# Changing a nanobody against a Hymenobacter WW domain-containing protein

The target was a WW domain-containing protein from Hymenobacter, possibly just one domain of it: MRKRLSPPPYSPEIATQLTAFWQGVATLELKYDTYFTSTPSRRSQWQEPQPSTLTENLVLQCTKAPVRLSLHPHLPEEIAQETRALFQQLFGA

The starting binder was this nanobody, numbered sequentially rather than by an antibody scheme: QVQLQESGGGLVQPGGSLRLSCAASGRISSNDAVSWFRQAPGKEREFVATANLNGFLEFYADSVQGRFTVSRDNAKNTVYLQMNSLKPEDTAVYYCAIVQRDASGRRLAYWGQGTQVTVSS

Predicted starting complex, target first:
Amino acid sequence: MRKRLSPPPYSPEIATQLTAFWQGVATLELKYDTYFTSTPSRRSQWQEPQPSTLTENLVLQCTKAPVRLSLHPHLPEEIAQETRALFQQLFGA
Amino acid sequence: QVQLQESGGGLVQPGGSLRLSCAASGRISSNDAVSWFRQAPGKEREFVATANLNGFLEFYADSVQGRFTVSRDNAKNTVYLQMNSLKPEDTAVYYCAIVQRDASGRRLAYWGQGTQVTVSS
């Protein structure tokens, strides 16, 4: 059961871009699978780098325009740069 | 629940071209990302490129940008990797992978068997 889901407040185009973004995040998690796990953690994702998912190391603010990305400050720069590039490809900047 | 089959590998001279295919079957969505990875002997697996079947996601490793292009045939659930201007350092076994998420958000990856690409004069 998805308890926290509500109707998306955004257009069908944004919903399509969001789906593509989350698939890209899963791909980056696979690319960096020596760093990320496949299963979400219950630990705090903003205190320090942990074996966790890339999903838990980012916040995507999509309830208002424009869509905004925030990354955990301790993500390795290589991974952070690729995640930002994915975001820019899909949402433009 | 997903099966992947690569094809199109072979021996080619530097500067040459090859097109790899990755045919997916089973429980597939047009949103699913199909990714190419490669592994040369004695080296770690390296990401090459990704695309999803609906065409909204596409990105490449820096080492192949401008030389490799992904494309797709949605009717066949097939993703292609067009490899141009091939170099000896592109020599590797190429794998395709599909990434899905289950209802709990867990990442699931399914891998093909691999196809050999050899770039040698």
């Amino acid at each position: 059961m998805r308890k926290r889901l509500s109707p998306p407040p955004y257009s069908p185009e944004i919903a399509t871009q969001l789906t593509a973004f989350w698939q890209g995040v899963a791909t980056l998690e696979l690319k960096y699978d020596t760093y990320f796990t496949s299963t979400p953690s219950r630990r705090s994702q903003w205190q320090e780098p942990q074996p966790s998912t890339l999903t838990e190391n980012l916040v995507l603010q999509c309830t208002k325009a424009p869509v905004r990305l925030s990354l955990h400050p301790h993500l390795p720069e290589e991974i952070a740069q690729e995640t930002r590039a994915l975001f820019q490809q899909l949402f433009g900047a | 629940q997903v099966q992947l089959q690569e094809s199109g590998g072979g021996l080619v001279q530097p500067g040459g071209s090859l097109r790899l295919s990755c045919a997916a079957s089973g429980r597939i969505s047009s949103n699913d990302a199909v990714s190419w990875f490669r592994q040369a002997p004695g080296k770690e697996r390296e990401f090459v490129a990704t695309a999803n079947l609906n065409g909204f996601l596409e990105f490449y490793a820096d080492s192949v940008q401008g030389r490799f292009t992904v494309s797709r045939d949605n009717a066949k659930n097939t993703v292609y990797l067009q490899m141009n201007s091939l170099k000896p350092e592109d020599t590797a076994v190429y794998y395709c992978a599909i990434v899905q998420r289950d209802a709990s958000g867990r990442r699931l990856a399914y891998w093909g068997q691999g196809t050999q690409v050899t770039v040698s004069s």

All structures and outcomes here were predicted, not measured, and real binding may differ.

## N52I + A109P

The binder's Asn52, in CDR2, grazed target Ala20, and its Ala109, in CDR3, rested against target Leu30. Against the starting design, the first lead, this mutant was predicted to bind more weakly. The model could not place it reliably. Proline may have distorted the CDR3 backbone, but neither change was tested alone.

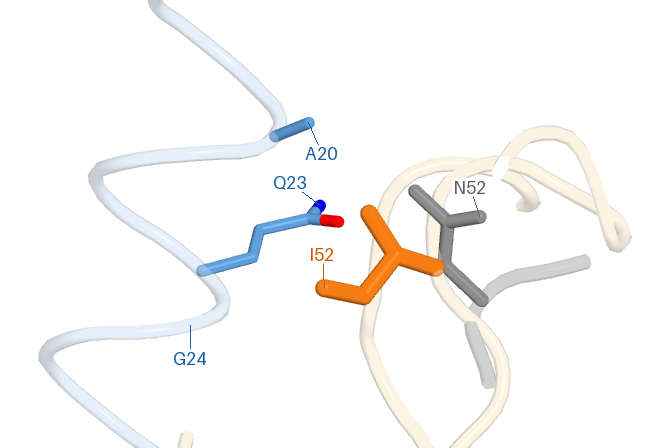
N52I is shown with the old side chain in gray, the new one in orange, and target Ala20, Gln23 and Gly24 in blue. The close-ups each come from a single predicted structure, whose polar contacts are dashed; the text counts only contacts that most of the models share.

## L57N

Leu57, in CDR2, lay against Gln23 and Gly24 on a target helix. The predicted effect of L57N on binding was a large decrease, and no dependable pose emerged. Glycine leaves a helix surface open for a nonpolar side chain to cover, a job that polar asparagine probably did poorly.

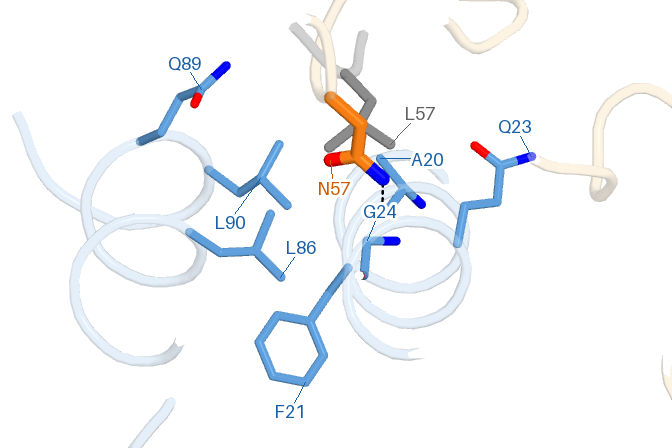
L57N is shown with target Ala20, Gln23, Gly24, Leu86 and Leu90.

## V99Y

Val99, in CDR3, sat against target Ala26. The binder carrying V99Y was predicted to underperform the current lead by a wide margin. Its position on the target was uncertain, perhaps because the ring needed more room than this spot offered.

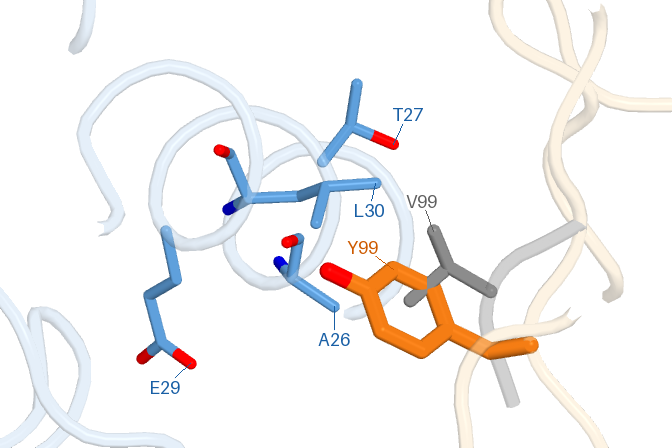
V99Y is overlaid on the earlier design's pose, with target Ala26, Thr27, Glu29 and Leu30.

## F56Y + F59K + R106Y

In CDR2, Phe56 touched target Thr16, while Phe59 covered target Thr27, Leu28 and Leu86. Arg106, in CDR3, skimmed target Ser38, Thr39 and Pro40. These changes were predicted to hurt binding and left the pose unresolved. Putting a charged lysine against two leucines was a plausible cause, though not an isolated one.

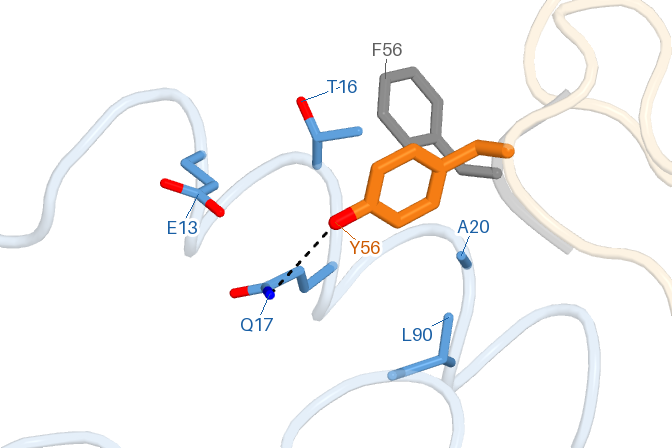
F56Y is shown with target Glu13, Thr16, Gln17, Ala20 and Leu90.

## N31Y + A33P + R107K

In CDR1, Asn31 touched target Thr19, and Ala33 brushed target Gln23 and Thr27. Arg107, in CDR3, lay along target Ala26, Glu29, Leu30 and Ser38, forming a salt bridge to Glu29 and a backbone-to-backbone hydrogen bond with Ser38. The predicted verdict was a heavy loss, with no trustworthy placement. Lysine kept the positive charge, so the bulky tyrosine or rigid proline seemed likelier culprits.

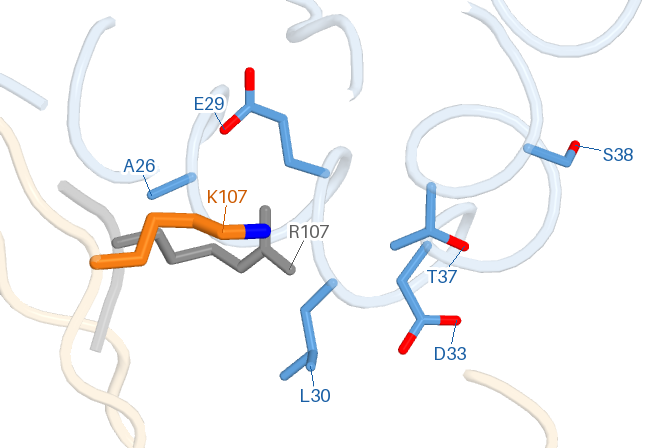
R107K is shown with target Ala26, Glu29, Leu30, Asp33 and Ser38.

## F56I + L57G + V99A

The binder's Phe56 met target Thr16, Leu57 met target Gln23 and Gly24, and Val99 met target Ala26. Once all three were changed, the predicted interaction was severely undermined, and the model found no convincing arrangement. Every replacement was smaller, so the combined loss of nonpolar surface was a likely reason.

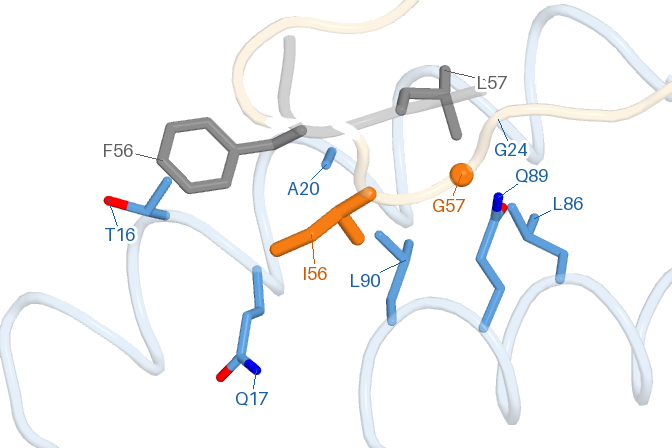
F56I + L57G is overlaid on the earlier design's pose, with target Thr16, Gln17, Ala20, Gly24 and Leu90.

## V99W

The current lead still had Val99 against target Ala26. Compared with it, V99W was predicted to bind far more weakly, without a reliable pose. Tyrosine and tryptophan had now each fared badly alone, suggesting a space too tight for aromatic rings.

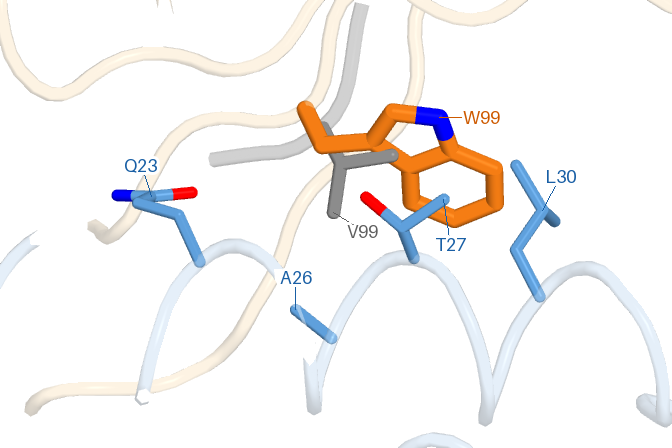
V99W is overlaid on the earlier design's pose, with target Gln23, Ala26, Thr27 and Leu30.

## S35Q + F59T

Ser35, in CDR1, just reached target Thr27, and Phe59 covered target Thr27, Leu28 and Leu86. Predicted binding decreased with this pair. Gln35 pressed against target Thr27 and hydrogen-bonded to its backbone, and binder Arg101 gained a bond to the backbone of target Trp22. However, Thr59 only grazed target Gln89, and binder Glu58 lost its backbone hydrogen bond to that residue. The new polar contacts apparently could not repay these losses, especially the ring's hydrophobic coverage.

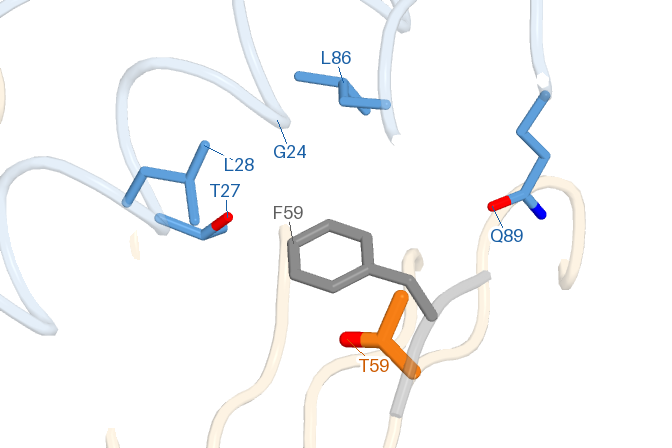
F59T is shown with target Gly24, Thr27, Leu28, Leu86 and Gln89.

## N52V

The binder's Asn52 made only glancing contact with target Ala20. The mutant carrying N52V was predicted to outperform the current lead and took its place. Val52 settled against target Ala20 and Gln23, and its CDR2 neighbors adjusted: Asn54 reached target Thr16, Phe56 added target Gln17, and Leu57 traded target Gln23 and Gly24 for Ala20. A compact nonpolar group probably seated the loop better. The earlier isoleucine here had come with A109P, so its own effect remained unknown.

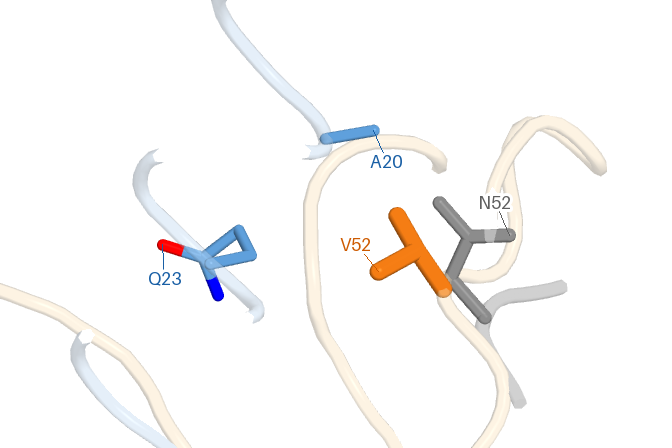
N52V is shown with target Ala20 and Gln23.

## F56P + R106S + R107K

The binder's Phe56 now lay across target Glu13, Thr16 and Gln17. Arg106 skimmed target Ser38 through Pro40, and Arg107 kept its broad contact around the salt bridge to target Glu29. These changes were predicted to hurt binding badly, and the complex could not be modelled with confidence. Proline may have bent CDR2 while removing the ring's contacts, though the CDR3 changes could have contributed.

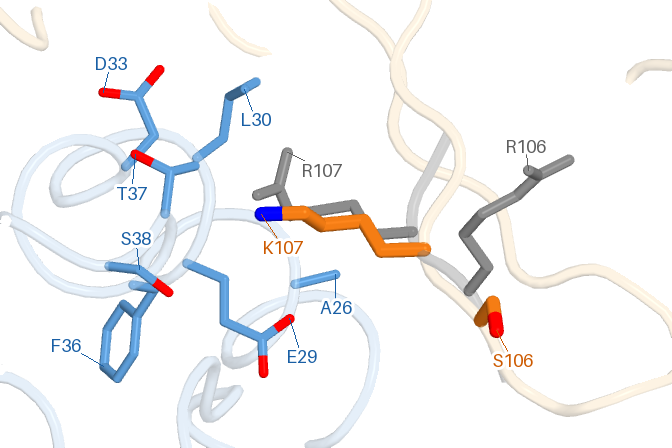
R106S + R107K is shown with target Ala26, Glu29, Leu30, Asp33 and Ser38.

## N31T + E58I + R101H

The binder's Asn31 touched target Thr19, and its backbone hydrogen-bonded to target Gln23. Glu58, in CDR2, made a backbone bond to target Gln89. Arg101, in CDR3, touched target Ala26, formed a salt bridge with Glu29 and hydrogen-bonded to Thr55. The verdict was a large predicted loss.

Thr31 kept only the Thr19 contact, Ile58 kept the Gln89 bond, and His101 merely brushed target Gln23. Binder Val52, Asn54 and Leu57 also lost their respective contacts with target Gln23, Thr16 and Ala20. The loosening was spread across all three loops and could not be pinned on one change.

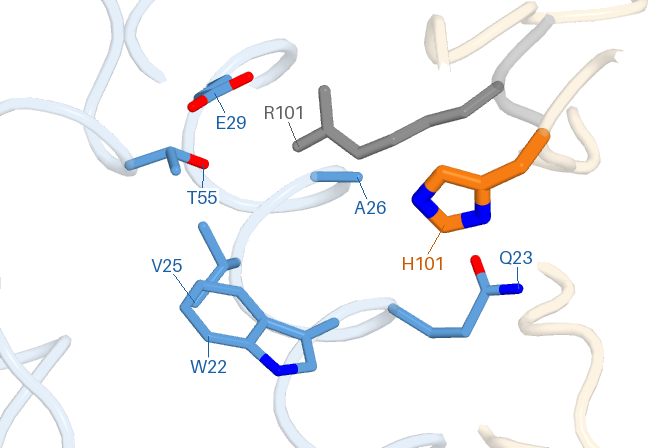
R101H is shown with target Trp22, Gln23, Ala26, Glu29 and Thr55.

## S35Q + S104I + R106Y

All three binder residues were marginal contacts: Ser35 with target Thr27, Ser104 in CDR3 with target Pro40, and Arg106 with target Ser38 through Pro40. Once they were replaced, the predicted interaction was greatly undermined, and no credible pose was found. Such light original contacts did not explain so large a drop.

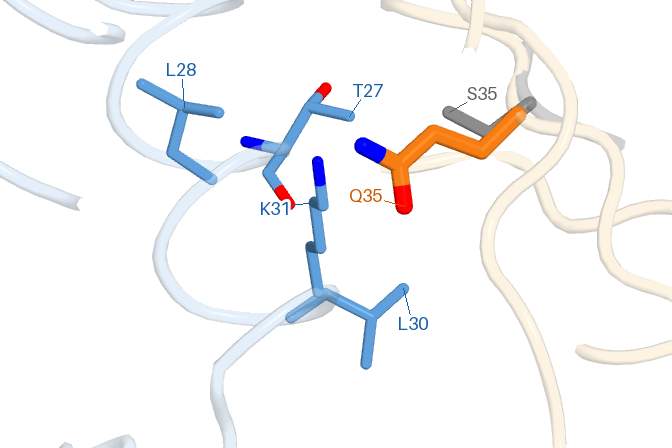
S35Q is overlaid on the earlier design's pose, with target Thr27, Leu28, Leu30 and Lys31.

## F56M + E58T

The binder's Phe56 spanned target Glu13, Thr16 and Gln17, while Glu58 bonded through its backbone to target Gln89. Against the current lead, this mutant was predicted to bind more strongly, and both changes were carried forward. Met56 touched target Thr16, Gln17 and Ala20, and Thr58 retained the backbone bond. Flexible methionine may have followed the helix more closely than a rigid ring, although the removal of glutamate's charge might also have mattered.

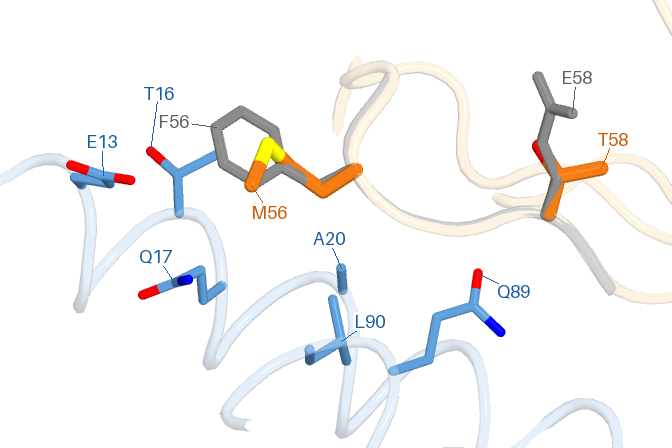
F56M + E58T is shown with target Thr16, Gln17, Ala20, Gln89 and Leu90.

## R101N + R107K + L108R

In CDR3, Arg101 touched target Ala26 and hydrogen-bonded to Thr55 and the Trp22 backbone. Arg107 lay along target Ala26, Glu29, Leu30 and Ser38, with its salt bridge to Glu29, and Leu108 had no persistent contact. Predicted binding increased, making this mutant the current lead.

Lys107 kept just the salt bridge, and neither Asn101 nor Arg108 held the target steadily. Binder Ala33 now nestled against target Gln23 and made a backbone hydrogen bond to it. Meanwhile, binder Val52 let go of target Ala20 and Gln23, and Asn54 lost a bond to the target's Thr16 backbone. The contacts did not readily explain the gain, but R107K, present in two poorly performing mutants, was evidently tolerable in this combination.

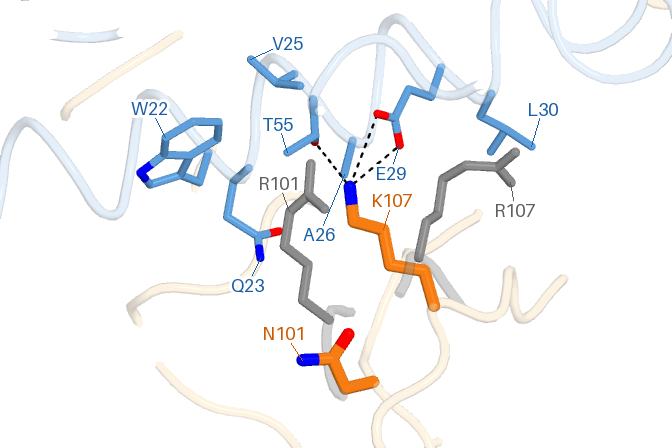
R101N + R107K is shown with target Trp22, Gln23, Ala26, Glu29, Leu30 and Thr55.

## N31T + M56F + T58R

The binder's Asn31 touched target Thr19, Met56 now reached target Thr16, Gln17 and Leu90, and Thr58 made the backbone bond to target Gln89. The binder carrying these changes was predicted to underperform the current lead. Thr31 and Arg58 preserved their predecessors' contacts, but Phe56 missed target Leu90, and binder Ala33 no longer rested against target Gln23. This was consistent with methionine fitting better at 56, without proving it.

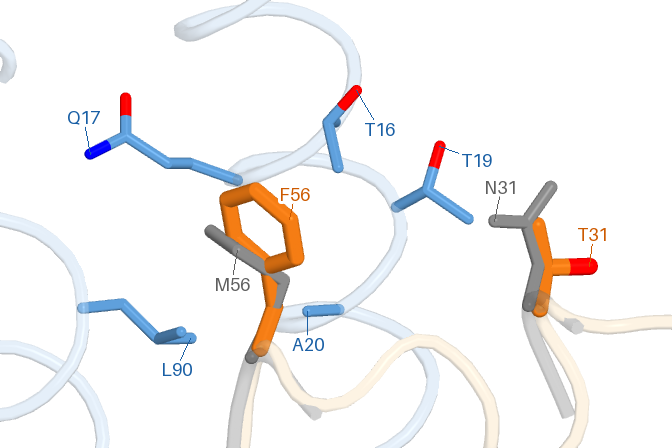
N31T + M56F is shown with target Thr16, Gln17, Thr19, Ala20 and Leu90.

## L57Y + F59Y

The binder's Leu57 now sat among target Ala20, Leu86, Gln89 and Leu90, and Phe59 covered target Thr27 and Leu28. The two tyrosines were predicted to hurt binding greatly. Tyr57 touched target Gly24, Leu86 and Gln89, while Tyr59 left its nonpolar patch and hydrogen-bonded to target Lys31 and Glu82. Binder Val52 regained target Ala20, but Ala33 lost its bond to target Gln23 and framework Phe47 lost target Thr27. The larger, more polar side chains probably displaced the binder from a snug hydrophobic fit.

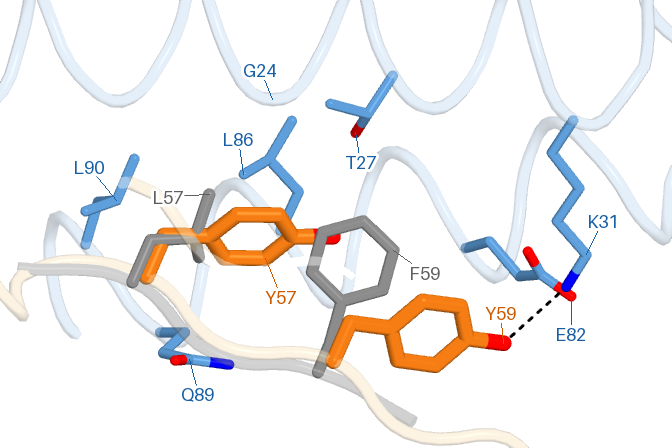
L57Y + F59Y is shown with target Gly24, Thr27, Lys31, Glu82, Leu86 and Leu90.

## A33S

The binder's Ala33 lay against target Gln23 and hydrogen-bonded to it through the backbone. The predicted verdict on A33S was a loss. Ser33 still touched and hydrogen-bonded to Gln23, though the bond was no longer a backbone one, and binder Val52 regained target Ala20. The hydroxyl may have cost more to strip of water than its bond returned.

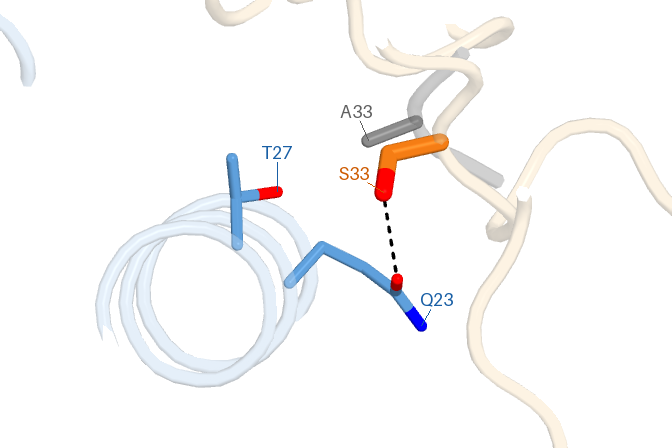
A33S is shown with target Gln23 and Thr27.

## N31W + A33L

In CDR1, Asn31 met target Thr19 and Ala33 met target Gln23. Once both were enlarged, the predicted interaction was sharply undermined, leaving the binder's placement uncertain. The loop probably lay too close to the helix for this much added bulk.

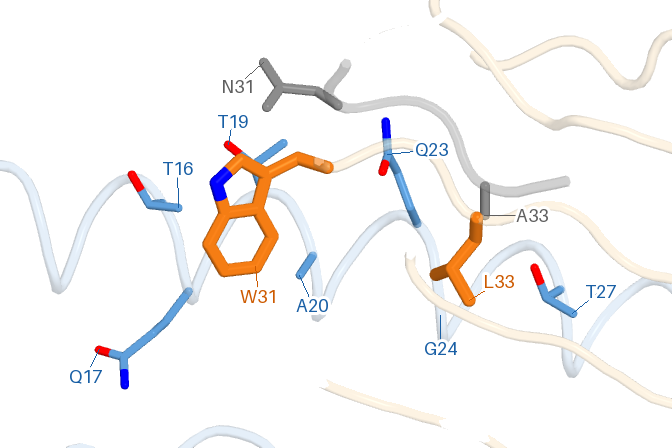
N31W + A33L is shown with target Thr19, Ala20, Gln23, Gly24 and Thr27.

## A33E + M56I

The binder's Ala33 held target Gln23, and Met56 stretched across target Thr16, Gln17 and Leu90. Relative to the current lead, this mutant was predicted to bind far more weakly, and it had no dependable pose. Glutamate may have crowded a charge into a tight spot, and branched isoleucine may have lacked methionine's reach.

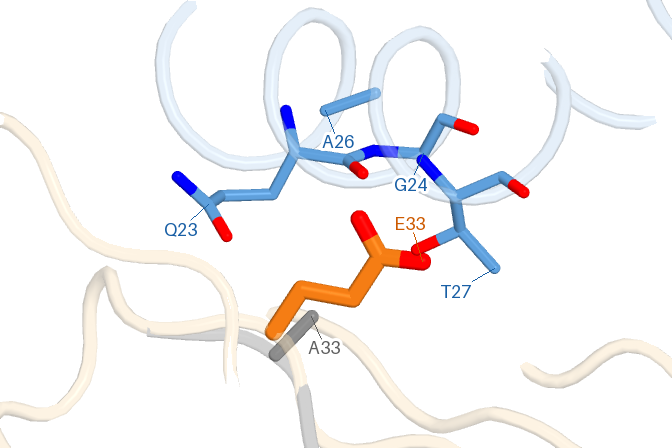
A33E is overlaid on the earlier design's pose, with target Gln23, Gly24, Ala26 and Thr27.

## The final design

The best design overall carried N52V + F56M + E58T + R101N + R107K + L108R. It was predicted to bind far better than the start, with moderate confidence in the modelled interface.

Its sequence was: QVQLQESGGGLVQPGGSLRLSCAASGRISSNDAVSWFRQAPGKEREFVATAVLNGMLTFYADSVQGRFTVSRDNAKNTVYLQMNSLKPEDTAVYYCAIVQNDASGRKRAYWGQGTQVTVSS

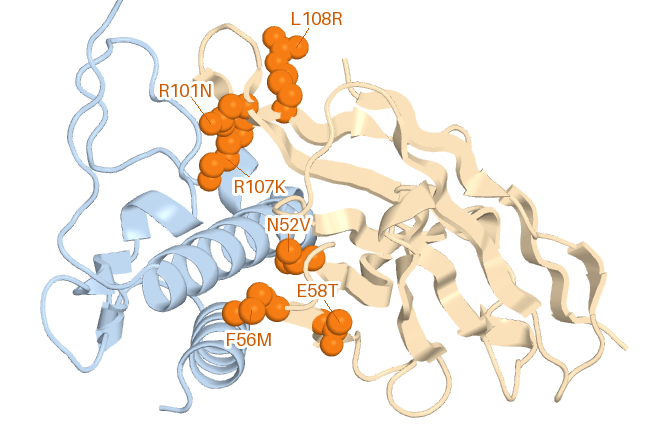
The whole final complex is shown with the target in pale blue, the binder in pale orange, and side chains that differ from the start as orange spheres.

## What the predictions favored against this target

The predictions favored close, largely nonpolar coverage of the target's helical surface. In CDR2, that meant Met56 against target Thr16, Gln17 and Leu90, Leu57 among target Ala20, Leu86, Gln89 and Leu90, and Phe59 over target Thr27 and Leu28. Valine at binder position 52 was the only change that improved predicted binding alone, although its direct contacts did not persist. Compact residues suited the close approaches, with binder Ala33 at target Gln23 and Val99 at target Ala26 and Leu30.

The final model's polar anchors were backbone hydrogen bonds from binder positions 33 and 58 to target Gln23 and Gln89, and salt bridges from binder Lys107 and Arg45 to target Glu29 and Asp33. Binder Phe37, Phe47, Thr50, Ala109 and Trp111 covered target Thr27, Leu30 and Lys31, but their importance was never tested individually.

The clearest things to avoid were aromatic rings at binder position 99, asparagine at 57 and even the small step to serine at 33. Combined changes also argued, less directly, against bulk in CDR1, prolines in the contacting loops and polar replacements for Phe59. New hydrogen bonds did not rescue the mutants that gave up hydrophobic fit.